# Sequence changes in a nanobody designed against a DUF2283 domain-containing protein

The target is a DUF2283 domain-containing protein from a Candidatus Bathyarchaeota archaeon.

Target sequence: MSNLLYIDLGDLLTRIEERYGLPLPRRIVTAKYDKYTGYLIIKFRRRKPMYEDTTWDGLVTIYYGEGGRVVALEVLDISML

Starting nanobody, numbered sequentially: EVQLVESGGGLVQTGDSLRLSCAASGSTSNIHAWAWFRQAPGKQRELVARVSDSGIAGYADFAKVRFTISRDTAKQTVYLQMSSLRPEDTAVYYCAVIREEKMYWGQGTQVTVSS

In silico complex, binder last:
Amino acid sequence: MSNLLYIDLGDLLTRIEERYGLPLPRRIVTAKYDKYTGYLIIKFRRRKPMYEDTTWDGLVTIYYGEGGRVVALEVLDISML
Amino acid sequence: EVQLVESGGGLVQTGDSLRLSCAASGSTSNIHAWAWFRQAPGKQRELVARVSDSGIAGYADFAKVRFTISRDTAKQTVYLQMSSLRPEDTAVYYCAVIREEKMYWGQGTQVTVSS
């Protein structure tokens, strides 16, 4: 895990699951956060995404790979969660 | 190395429509999503809408009915069609793109809606 000081990723994933009603993995391969924009991308697997789904408000995008497995999560600005 | 230029803002009256445009230049390959944000004086910045390369779009609650995000991939341009504008829509509107796991921002365009 890189420079994610002051972010509890477990809590963040739980808040996203509760807000949008979708299950997320907990084992994180990489996470990249830009504190100036609030942009966050989390990779759960080292697989290429095959399709994505964006939450109703556009804030969160879930990337899916083979077999419908979640491979990545993208949040445009975590301060909005 | 992506440069974004918003245009189409201005002063309008309640009920008017406006179309905002945002053109991307520079290293524009591999842009996978486009977004509009807005920020009114003294308020927190908020997401207006996002659209992906594949055309999947999402909107904030205040924008769902009145605003449409769209893009022209040939011109590397994203639009925000705004209708039924209200004074509460007064803000600086910012374009953003996501390219190669990085977010780039424009300088913003002012929209002012008078009573």
């Amino acid at each position: 895990m890189s420079n994610l000081l002051y972010i509890d990723l477990g809590d963040l994933l739980t808040r996203i699951e509760e807000r949008y009603g979708l299950p997320l993995p907990r084992r994180i391969v990489t996470a990249k956060y830009d504190k100036y924009t609030g942009y966050l991308i989390i990779k759960f697997r080292r697989r290429k995404p095959m399709y994505e789904d964006t939450t109703w408000d556009g804030l969160v995008t879930i990337y899916y790979g083979e077999g419908g497995r979640v491979v990545a999560l993208e949040v445009l600005d975590i301060s909005m969660l | 190395e992506v440069q974004l230029v918003e245009s189409g803002g201005g002063l309008v009256q309640t009920g008017d429509s406006l179309r905002l445009s945002c053109a991307a230049s520079g290293s524009t390959s591999n842009i996978h999503a486009w977004a509009w944000f807005r920020q009114a004086p003294g308020k927190q910045r908020e997401l207006v809408a996002r659209v992906s390369d594949s055309g999947i779009a999402g909107y904030a609650d205040f924008a769902k009915v009145r605003f449409t995000i769209s893009r022209d991939t040939a011109k590397q341009t994203v639009y925000l069609q705004m209708s039924s504008l209200r004074p509460e829509d007064t803000a600086v509107y910012y374009c953003a793109v996501i390219r190669e796991e990085k977010m780039y921002w424009g300088q913003g365009t002012q929209v002012t809606v008078s009573s």

All structures, and the effect of every change, come from computation rather than measurement.

Mutant 1. The binder receives valine in place of both Tyr59 (CDR2), which hydrogen-bonds backbone to backbone with target Trp56, and Ile98 (CDR3), which lies against target Tyr39 and Leu76. It outperforms the starting design in silico and becomes the running best. Val59 keeps the backbone bond, Val98 retains only Tyr39, and binder Lys64 gains a hydrogen bond to the Trp56 backbone. Smaller side chains may let the binder settle against that loop.

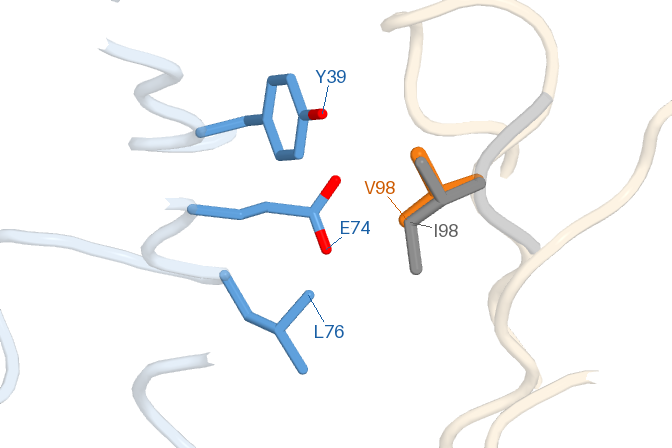
Valine in place of Ile98 near target Tyr39 and Leu76, with the old side chain gray, the new one orange and target residues blue. Only one of the repeated predictions is pictured each time, with dashes for its possible hydrogen bonds; the description keeps to bonds found in a majority of the models.

Mutant 2. Aspartate goes in place of Ala35 (CDR1), which grazes target Leu76, and tyrosine in place of Arg50 (CDR2). The arginine hydrogen-bonds to target Thr54 and Thr61, rests on Gly58 and Leu76, and forms a salt bridge with Glu74. Predicted binding is severely impaired, with no reliable pose. Losing this polar network and putting a charge beside leucine are both plausible causes.

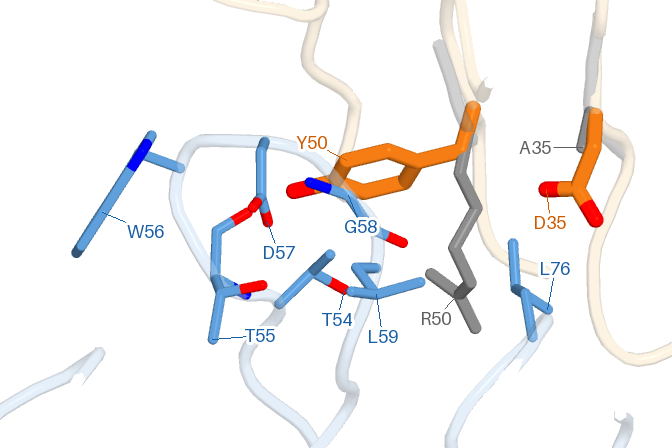
Tyr50 and Asp35, overlaid on the earlier pose, with target Thr54, Gly58 and Leu76.

Mutant 3. Serine is used in place of Ala33, which has no lasting contact, and of Ile56, which leans on target Glu52. Tyrosine returns in place of Val59, beside target Trp56, and arginine goes in place of Val98, on target Tyr39. The mutant greatly underperforms the running best in silico and cannot be placed confidently. Arginine may be too long and polar for the site at Tyr39.

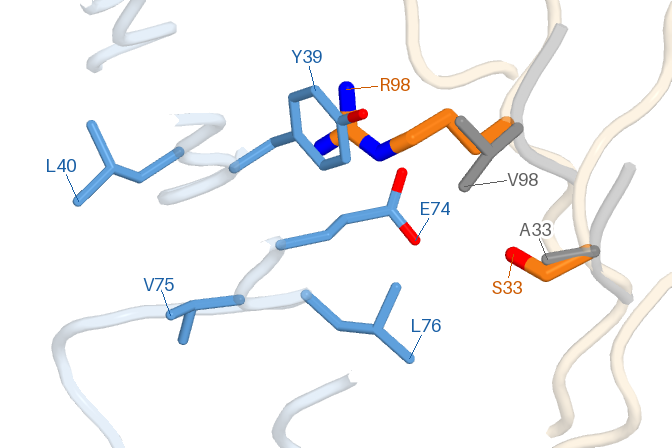
Arg98 and Ser33, overlaid on the earlier pose, with target Tyr39, Glu74 and Leu76.

Mutant 4. This has valine in place of Ala35, near target Leu76, and glycine in place of Arg50, the partner of target Thr54, Thr61 and Glu74. A much weaker binder is expected, and its position is uncertain. Glycine has no side chain to reach those polar groups, which probably matters.

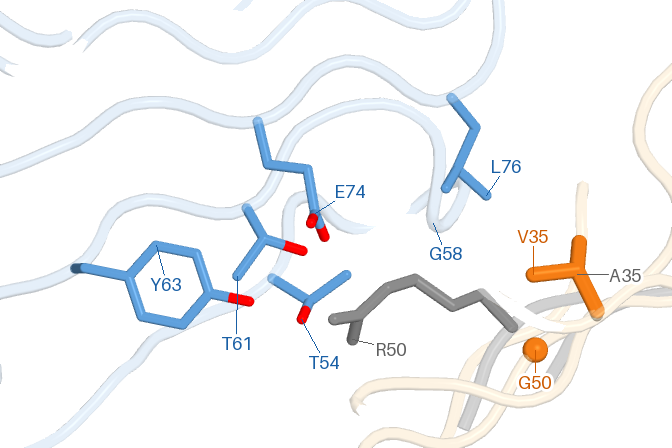
Gly50 and Val35, overlaid on the earlier pose, with target Thr54, Thr61 and Glu74.

Mutant 5. Valine again stands in place of Ala35, near target Leu76, with lysine in place of Arg50, which pairs with target Glu74. Alanine goes in place of Ser52, hydrogen-bonded to target Glu52, and serine in place of binder Gly58, which skims the target's Thr54–Gly58 loop. Together they are predicted to impair binding sharply. Val35 meets Leu76, but Lys50 holds only Thr61 and Ala52 cannot bond to Glu52. Binder Phe37 loses Leu76 and Val59 loses Trp56, suggesting a general loosening.

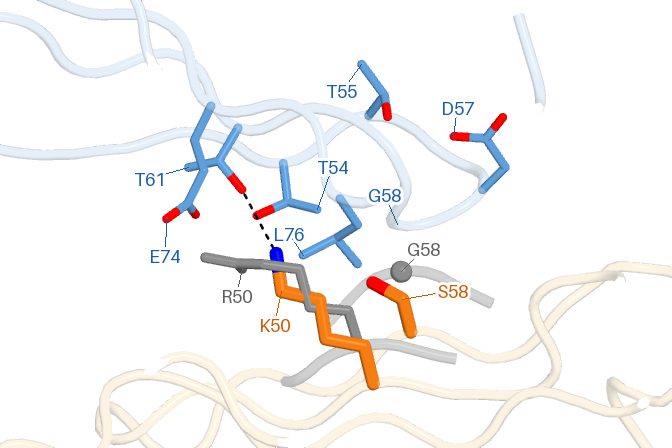
Lys50 and Ser58 with target Thr54, Thr61 and Glu74.

Mutant 6. The changes are glutamine in place of Ala57, which has no lasting contact, and tryptophan in place of Glu101 (CDR3). The glutamate forms a salt bridge with target Lys43, touches Ile41 and bonds through its backbone to Lys32. The pair is predicted to improve binding, giving a new running best. Trp101 covers target Ile41, Lys43, Pro49 and Tyr63, Gln57 brushes Thr54 and Thr55, and binder Arg50 gains a hydrogen bond to Tyr63. Broad ring packing may compensate for the lost salt bridge.

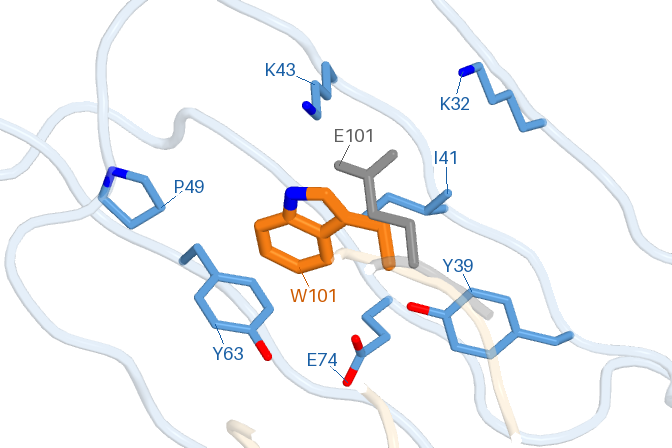
Trp101 with target Ile41, Lys43, Pro49 and Tyr63.

Mutant 7. Serine is put in place of binder Gly58, beside the target's Thr54–Gly58 loop, and isoleucine in place of Trp101, which spans target Ile41, Lys43, Pro49 and Tyr63. In silico, the mutant underperforms by a wide margin and has no dependable pose. Isoleucine offers neither the ring's breadth nor a charge, and serine may crowd the loop.

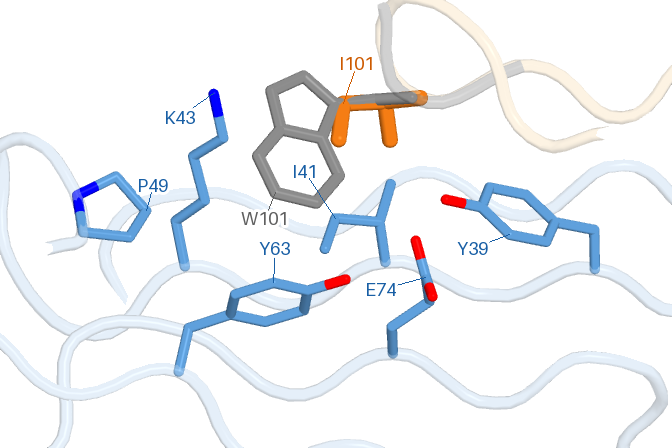
Ile101, overlaid on the earlier pose, with target Ile41, Lys43 and Tyr63.

Mutant 8. Alanine goes in place of Arg50, with its polar bonds to target Thr54, Thr61, Tyr63 and Glu74, and methionine in place of Trp101, on the target's Ile41 patch. The result is expected to be a far weaker binder. Met101 reaches target Ile41, Pro49, Tyr63 and Ala72 but not Lys43, and Ala50 makes only glancing contact. The binder shifts, with Phe37 leaving target Leu76 and Met80, perhaps because position 50 no longer anchors it.

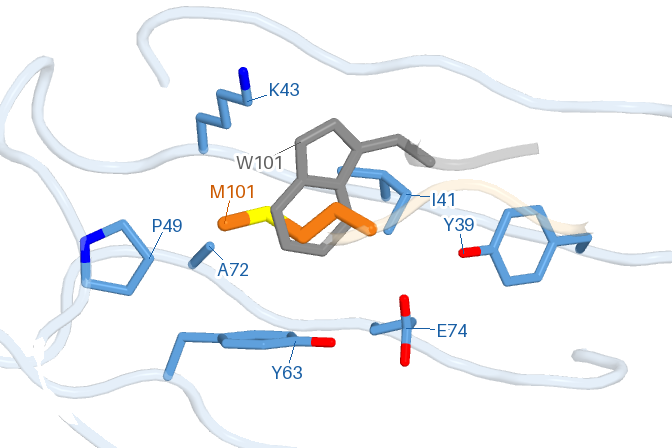
Met101 with target Ile41, Pro49, Tyr63 and Ala72.

Mutant 9. Tyrosine is introduced in place of Ile56, close to target Glu52, of Val98, on target Tyr39, and of Trp101, on target Ile41 and Lys43. Phenylalanine goes in place of binder Gly58, by the target's Trp56 loop. The set is predicted to impair binding greatly, and no trustworthy pose emerges. Rings at 56, 58 and 98 may add more bulk than the interface accepts.

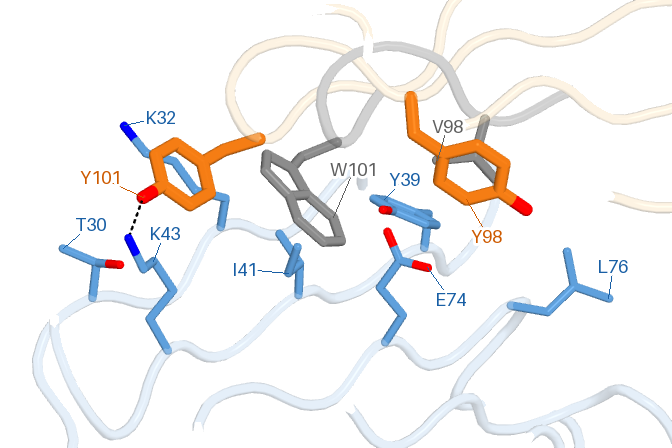
Tyr101 and Tyr98 with target Tyr39, Ile41 and Lys43.

Mutant 10. This carries arginine in place of binder Gly58, which skims the target's Thr54–Gly58 loop, and isoleucine in place of Val59, backbone-bonded to target Trp56. It heavily underperforms in silico, without a settled pose. Isoleucine is the milder change, so crowding by arginine seems the likelier cause.

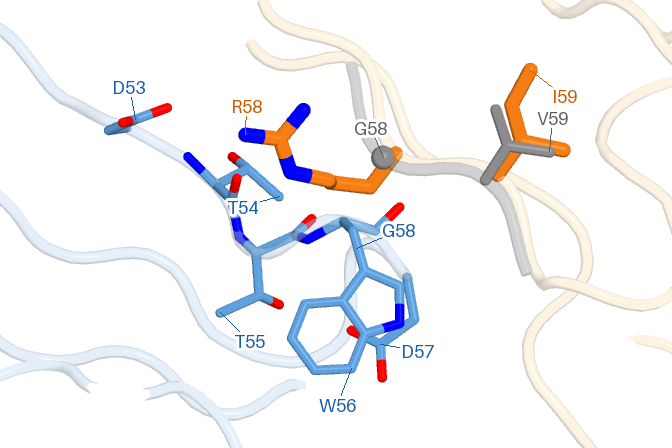
Arg58 and Ile59, overlaid on the earlier pose, with target Asp53, Thr54 and Trp56.

Mutant 11. Phenylalanine goes in place of Ser29, which has no lasting contact, and lysine in place of Arg50, bonded to target Thr54, Thr61, Tyr63 and Glu74. Asparagine goes in place of Ile56, now only grazing target Glu52–Thr54, and glutamate returns in place of Trp101, on target Ile41 and Lys43. The mutant is expected to be a stronger binder and becomes the running best.

Asn56 hydrogen-bonds to both the side chain and backbone of target Glu52, a plausible source of the gain. Glu101 restores the Lys43 salt bridge, while Phe29 makes no lasting contact. Lys50 keeps the bonds to both threonines without reaching Glu74, so that salt bridge appears dispensable, and lysine alone is unlikely to explain mutant 5.

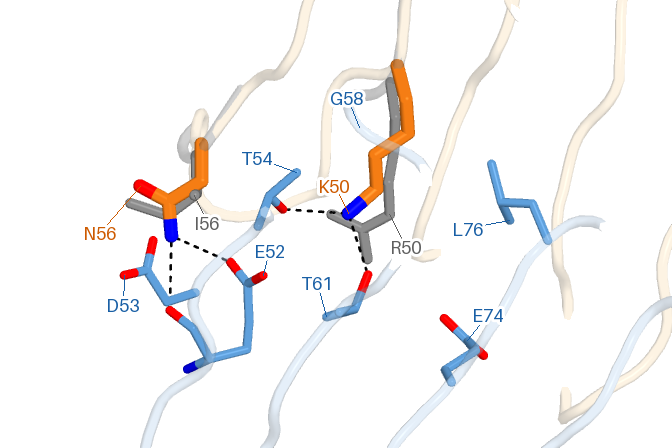
Lys50 and Asn56 with target Glu52, Thr54 and Thr61.

Mutant 12. The binder takes threonine in place of Ser54, hydrogen-bonded to target Glu52, and tryptophan in place of Gln57, which brushes target Thr54 and Thr55. It underperforms the running best in silico. Both new residues keep the old contacts. Elsewhere, binder Phe37 loses target Met80, while binder Gln44 and Arg45 gain hydrogen bonds to target Ser79 and Thr37. These contacts do not clearly explain the decline.

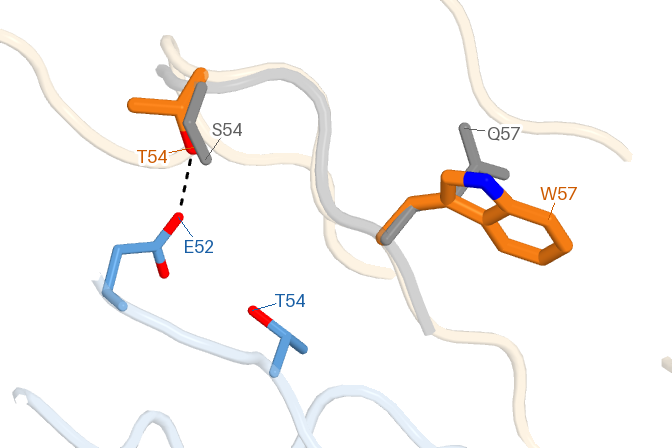
Thr54 and Trp57 of the binder with target Glu52 and Thr54.

Mutant 13. Aspartate is put in place of Asn56, bonded to target Glu52, and tyrosine in place of Glu101, paired with target Lys43. Much weaker binding is predicted. Asp56 bonds to target Thr54 instead and lies near the acidic Glu52 and Asp53, where repulsion is likely. Tyr101 keeps only target Ile41, and binder His32 loses its bond to target Tyr63.

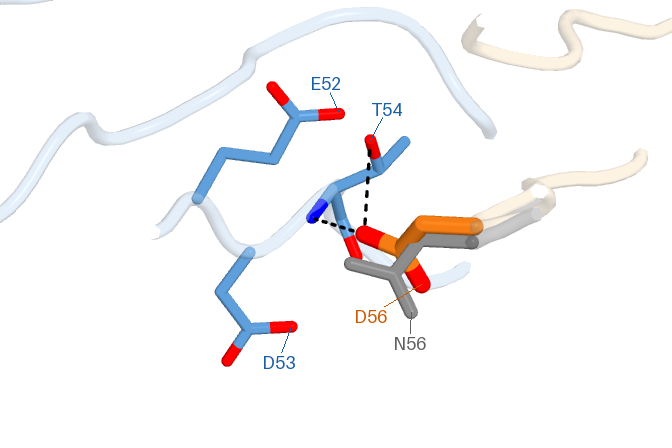
Asp56 with target Glu52, Asp53 and Thr54.

Mutant 14. Arginine again goes in place of binder Gly58, beside the target's Thr54–Gly58 loop, now with phenylalanine in place of Val59, bonded to target Trp56. The changes are predicted to impair binding severely. Arg58 forms a salt bridge with target Asp53 and bonds to the Thr54 and Thr55 backbone. However, Phe59 loses the Trp56 bond, and binder His32, Leu47 and Lys50 each lose contacts. The added bulk may push the binder out of its close fit.

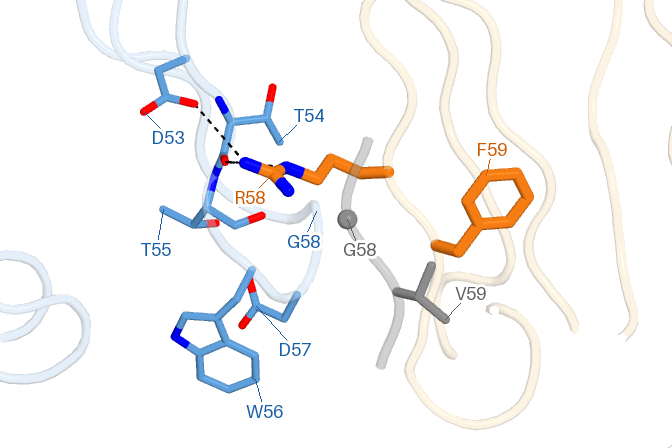
Arg58 and Phe59 with target Asp53, Thr54, Thr55 and Trp56.

Mutant 15. Lysine stands in place of Ala35, near target Leu76, and alanine in place of Ser52, bonded to target Glu52. Aspartate goes in place of binder Gly58, by the target's Trp56 loop, and phenylalanine in place of Glu101, paired with target Lys43. The mutant is expected to be a much weaker binder and has no credible pose. Lost polar bonds, a charge beside Leu76 and an acid near target Asp57 could each contribute.

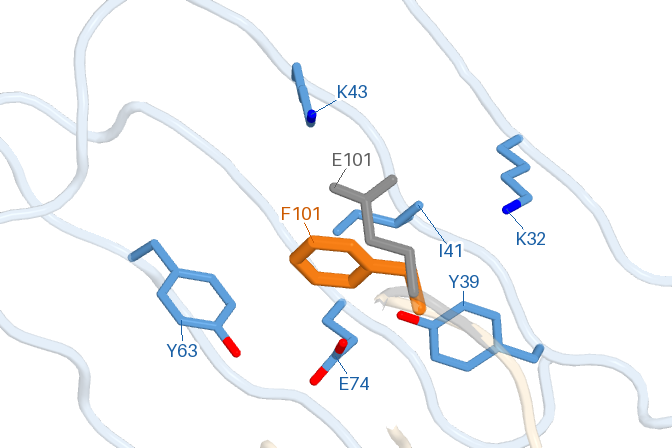
Phe101, overlaid on the earlier pose, with target Lys32, Ile41 and Lys43.

Mutant 16. This has lysine in place of His32 (CDR1), hydrogen-bonded to target Tyr63 and Glu74, and tyrosine in place of Lys50, bonded to target Thr54 and Thr61. It underperforms badly in silico, and its placement is unresolved. As in mutant 2, a rigid ring may be unable to substitute for a flexible basic chain at 50, though losing histidine could also matter.

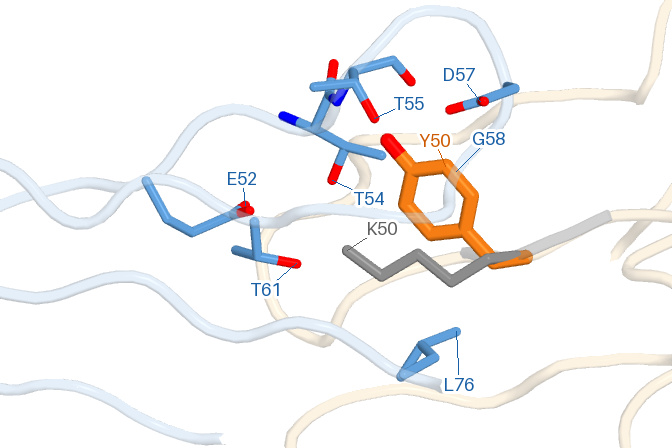
Tyr50, overlaid on the earlier pose, with target Thr54, Thr61 and Leu76.

Mutant 17. Glycine goes in place of Ala35, near target Leu76, and of Ser52, bonded to target Glu52. Isoleucine goes in place of Ser54, also bonded to Glu52, and alanine in place of Val59, beside target Trp56. Predicted binding falls steeply, with no reliable pose. Removing the hydroxyls that hold Glu52 is one likely cause.

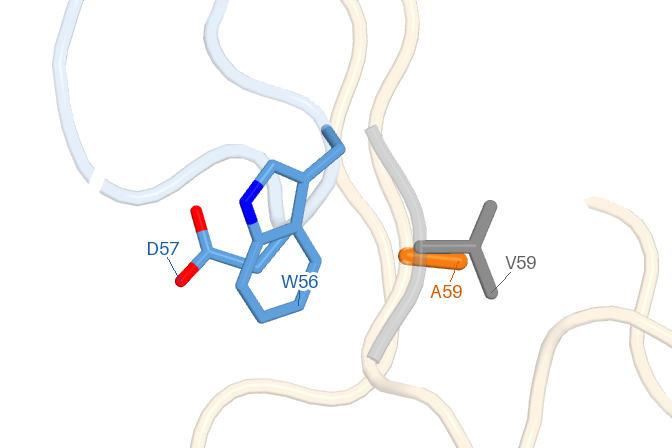
Ala59, overlaid on the earlier pose, with target Trp56 and Asp57.

Mutant 18. Glutamine is used in place of Glu101, paired with target Lys43, and tyrosine in place of Met103 (CDR3), which lies on target Tyr39 and Leu76. A far weaker binder is expected, and it cannot be positioned with confidence. Glutamine gives up the charge without gaining tryptophan's surface, and tyrosine may fit poorly where flexible methionine sat.

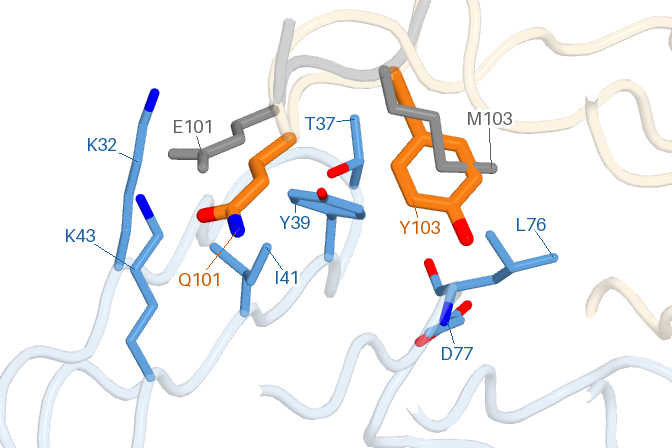
Gln101 and Tyr103, overlaid on the earlier pose, with target Tyr39, Lys43 and Leu76.

The best design overall is mutant 11, which has a confidently predicted interface and greatly outperforms the start in silico. It differs from the start by Phe29, Lys50, Asn56, Gln57, Val59 and Val98.

Final sequence: EVQLVESGGGLVQTGDSLRLSCAASGSTFNIHAWAWFRQAPGKQRELVAKVSDSGNQGVADFAKVRFTISRDTAKQTVYLQMSSLRPEDTAVYYCAVVREEKMYWGQGTQVTVSS

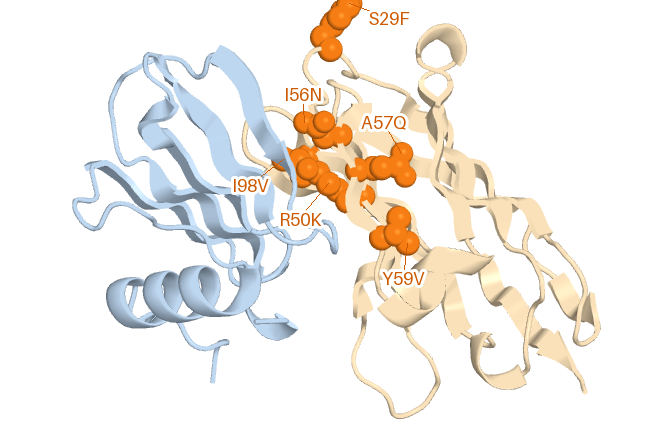
The final complex, with the target pale blue, the binder pale orange and side chains that differ from the start as orange spheres.

Because changes always came in combination, preferences at single positions are inferences. The predictions favor nonpolar cover for target Tyr39, Leu59, Leu76 and Met80, supplied by binder Phe37, Leu47, Val98 and Met103. They favor lysine or arginine at binder position 50 to bond with target Thr54 and Thr61, and neutral hydrogen-bond donors at 52, 54 and 56 around target Glu52. Binder position 101 suits glutamate, which pairs with target Lys43, or tryptophan, which covers the surrounding patch. The favored design also keeps binder His32 on target Tyr63 and Glu74, Arg45 on target Asp77, and Val59 and Lys64 on the target Trp56 backbone.

On the binder, the predictions favor leaving Ala35, Ser52 and Gly58 alone, since every mutant altering them greatly underperforms in silico. They also argue against small or aromatic residues at 50, an acid at 56, arginine or tyrosine at 98, and the other side chains tried at 101.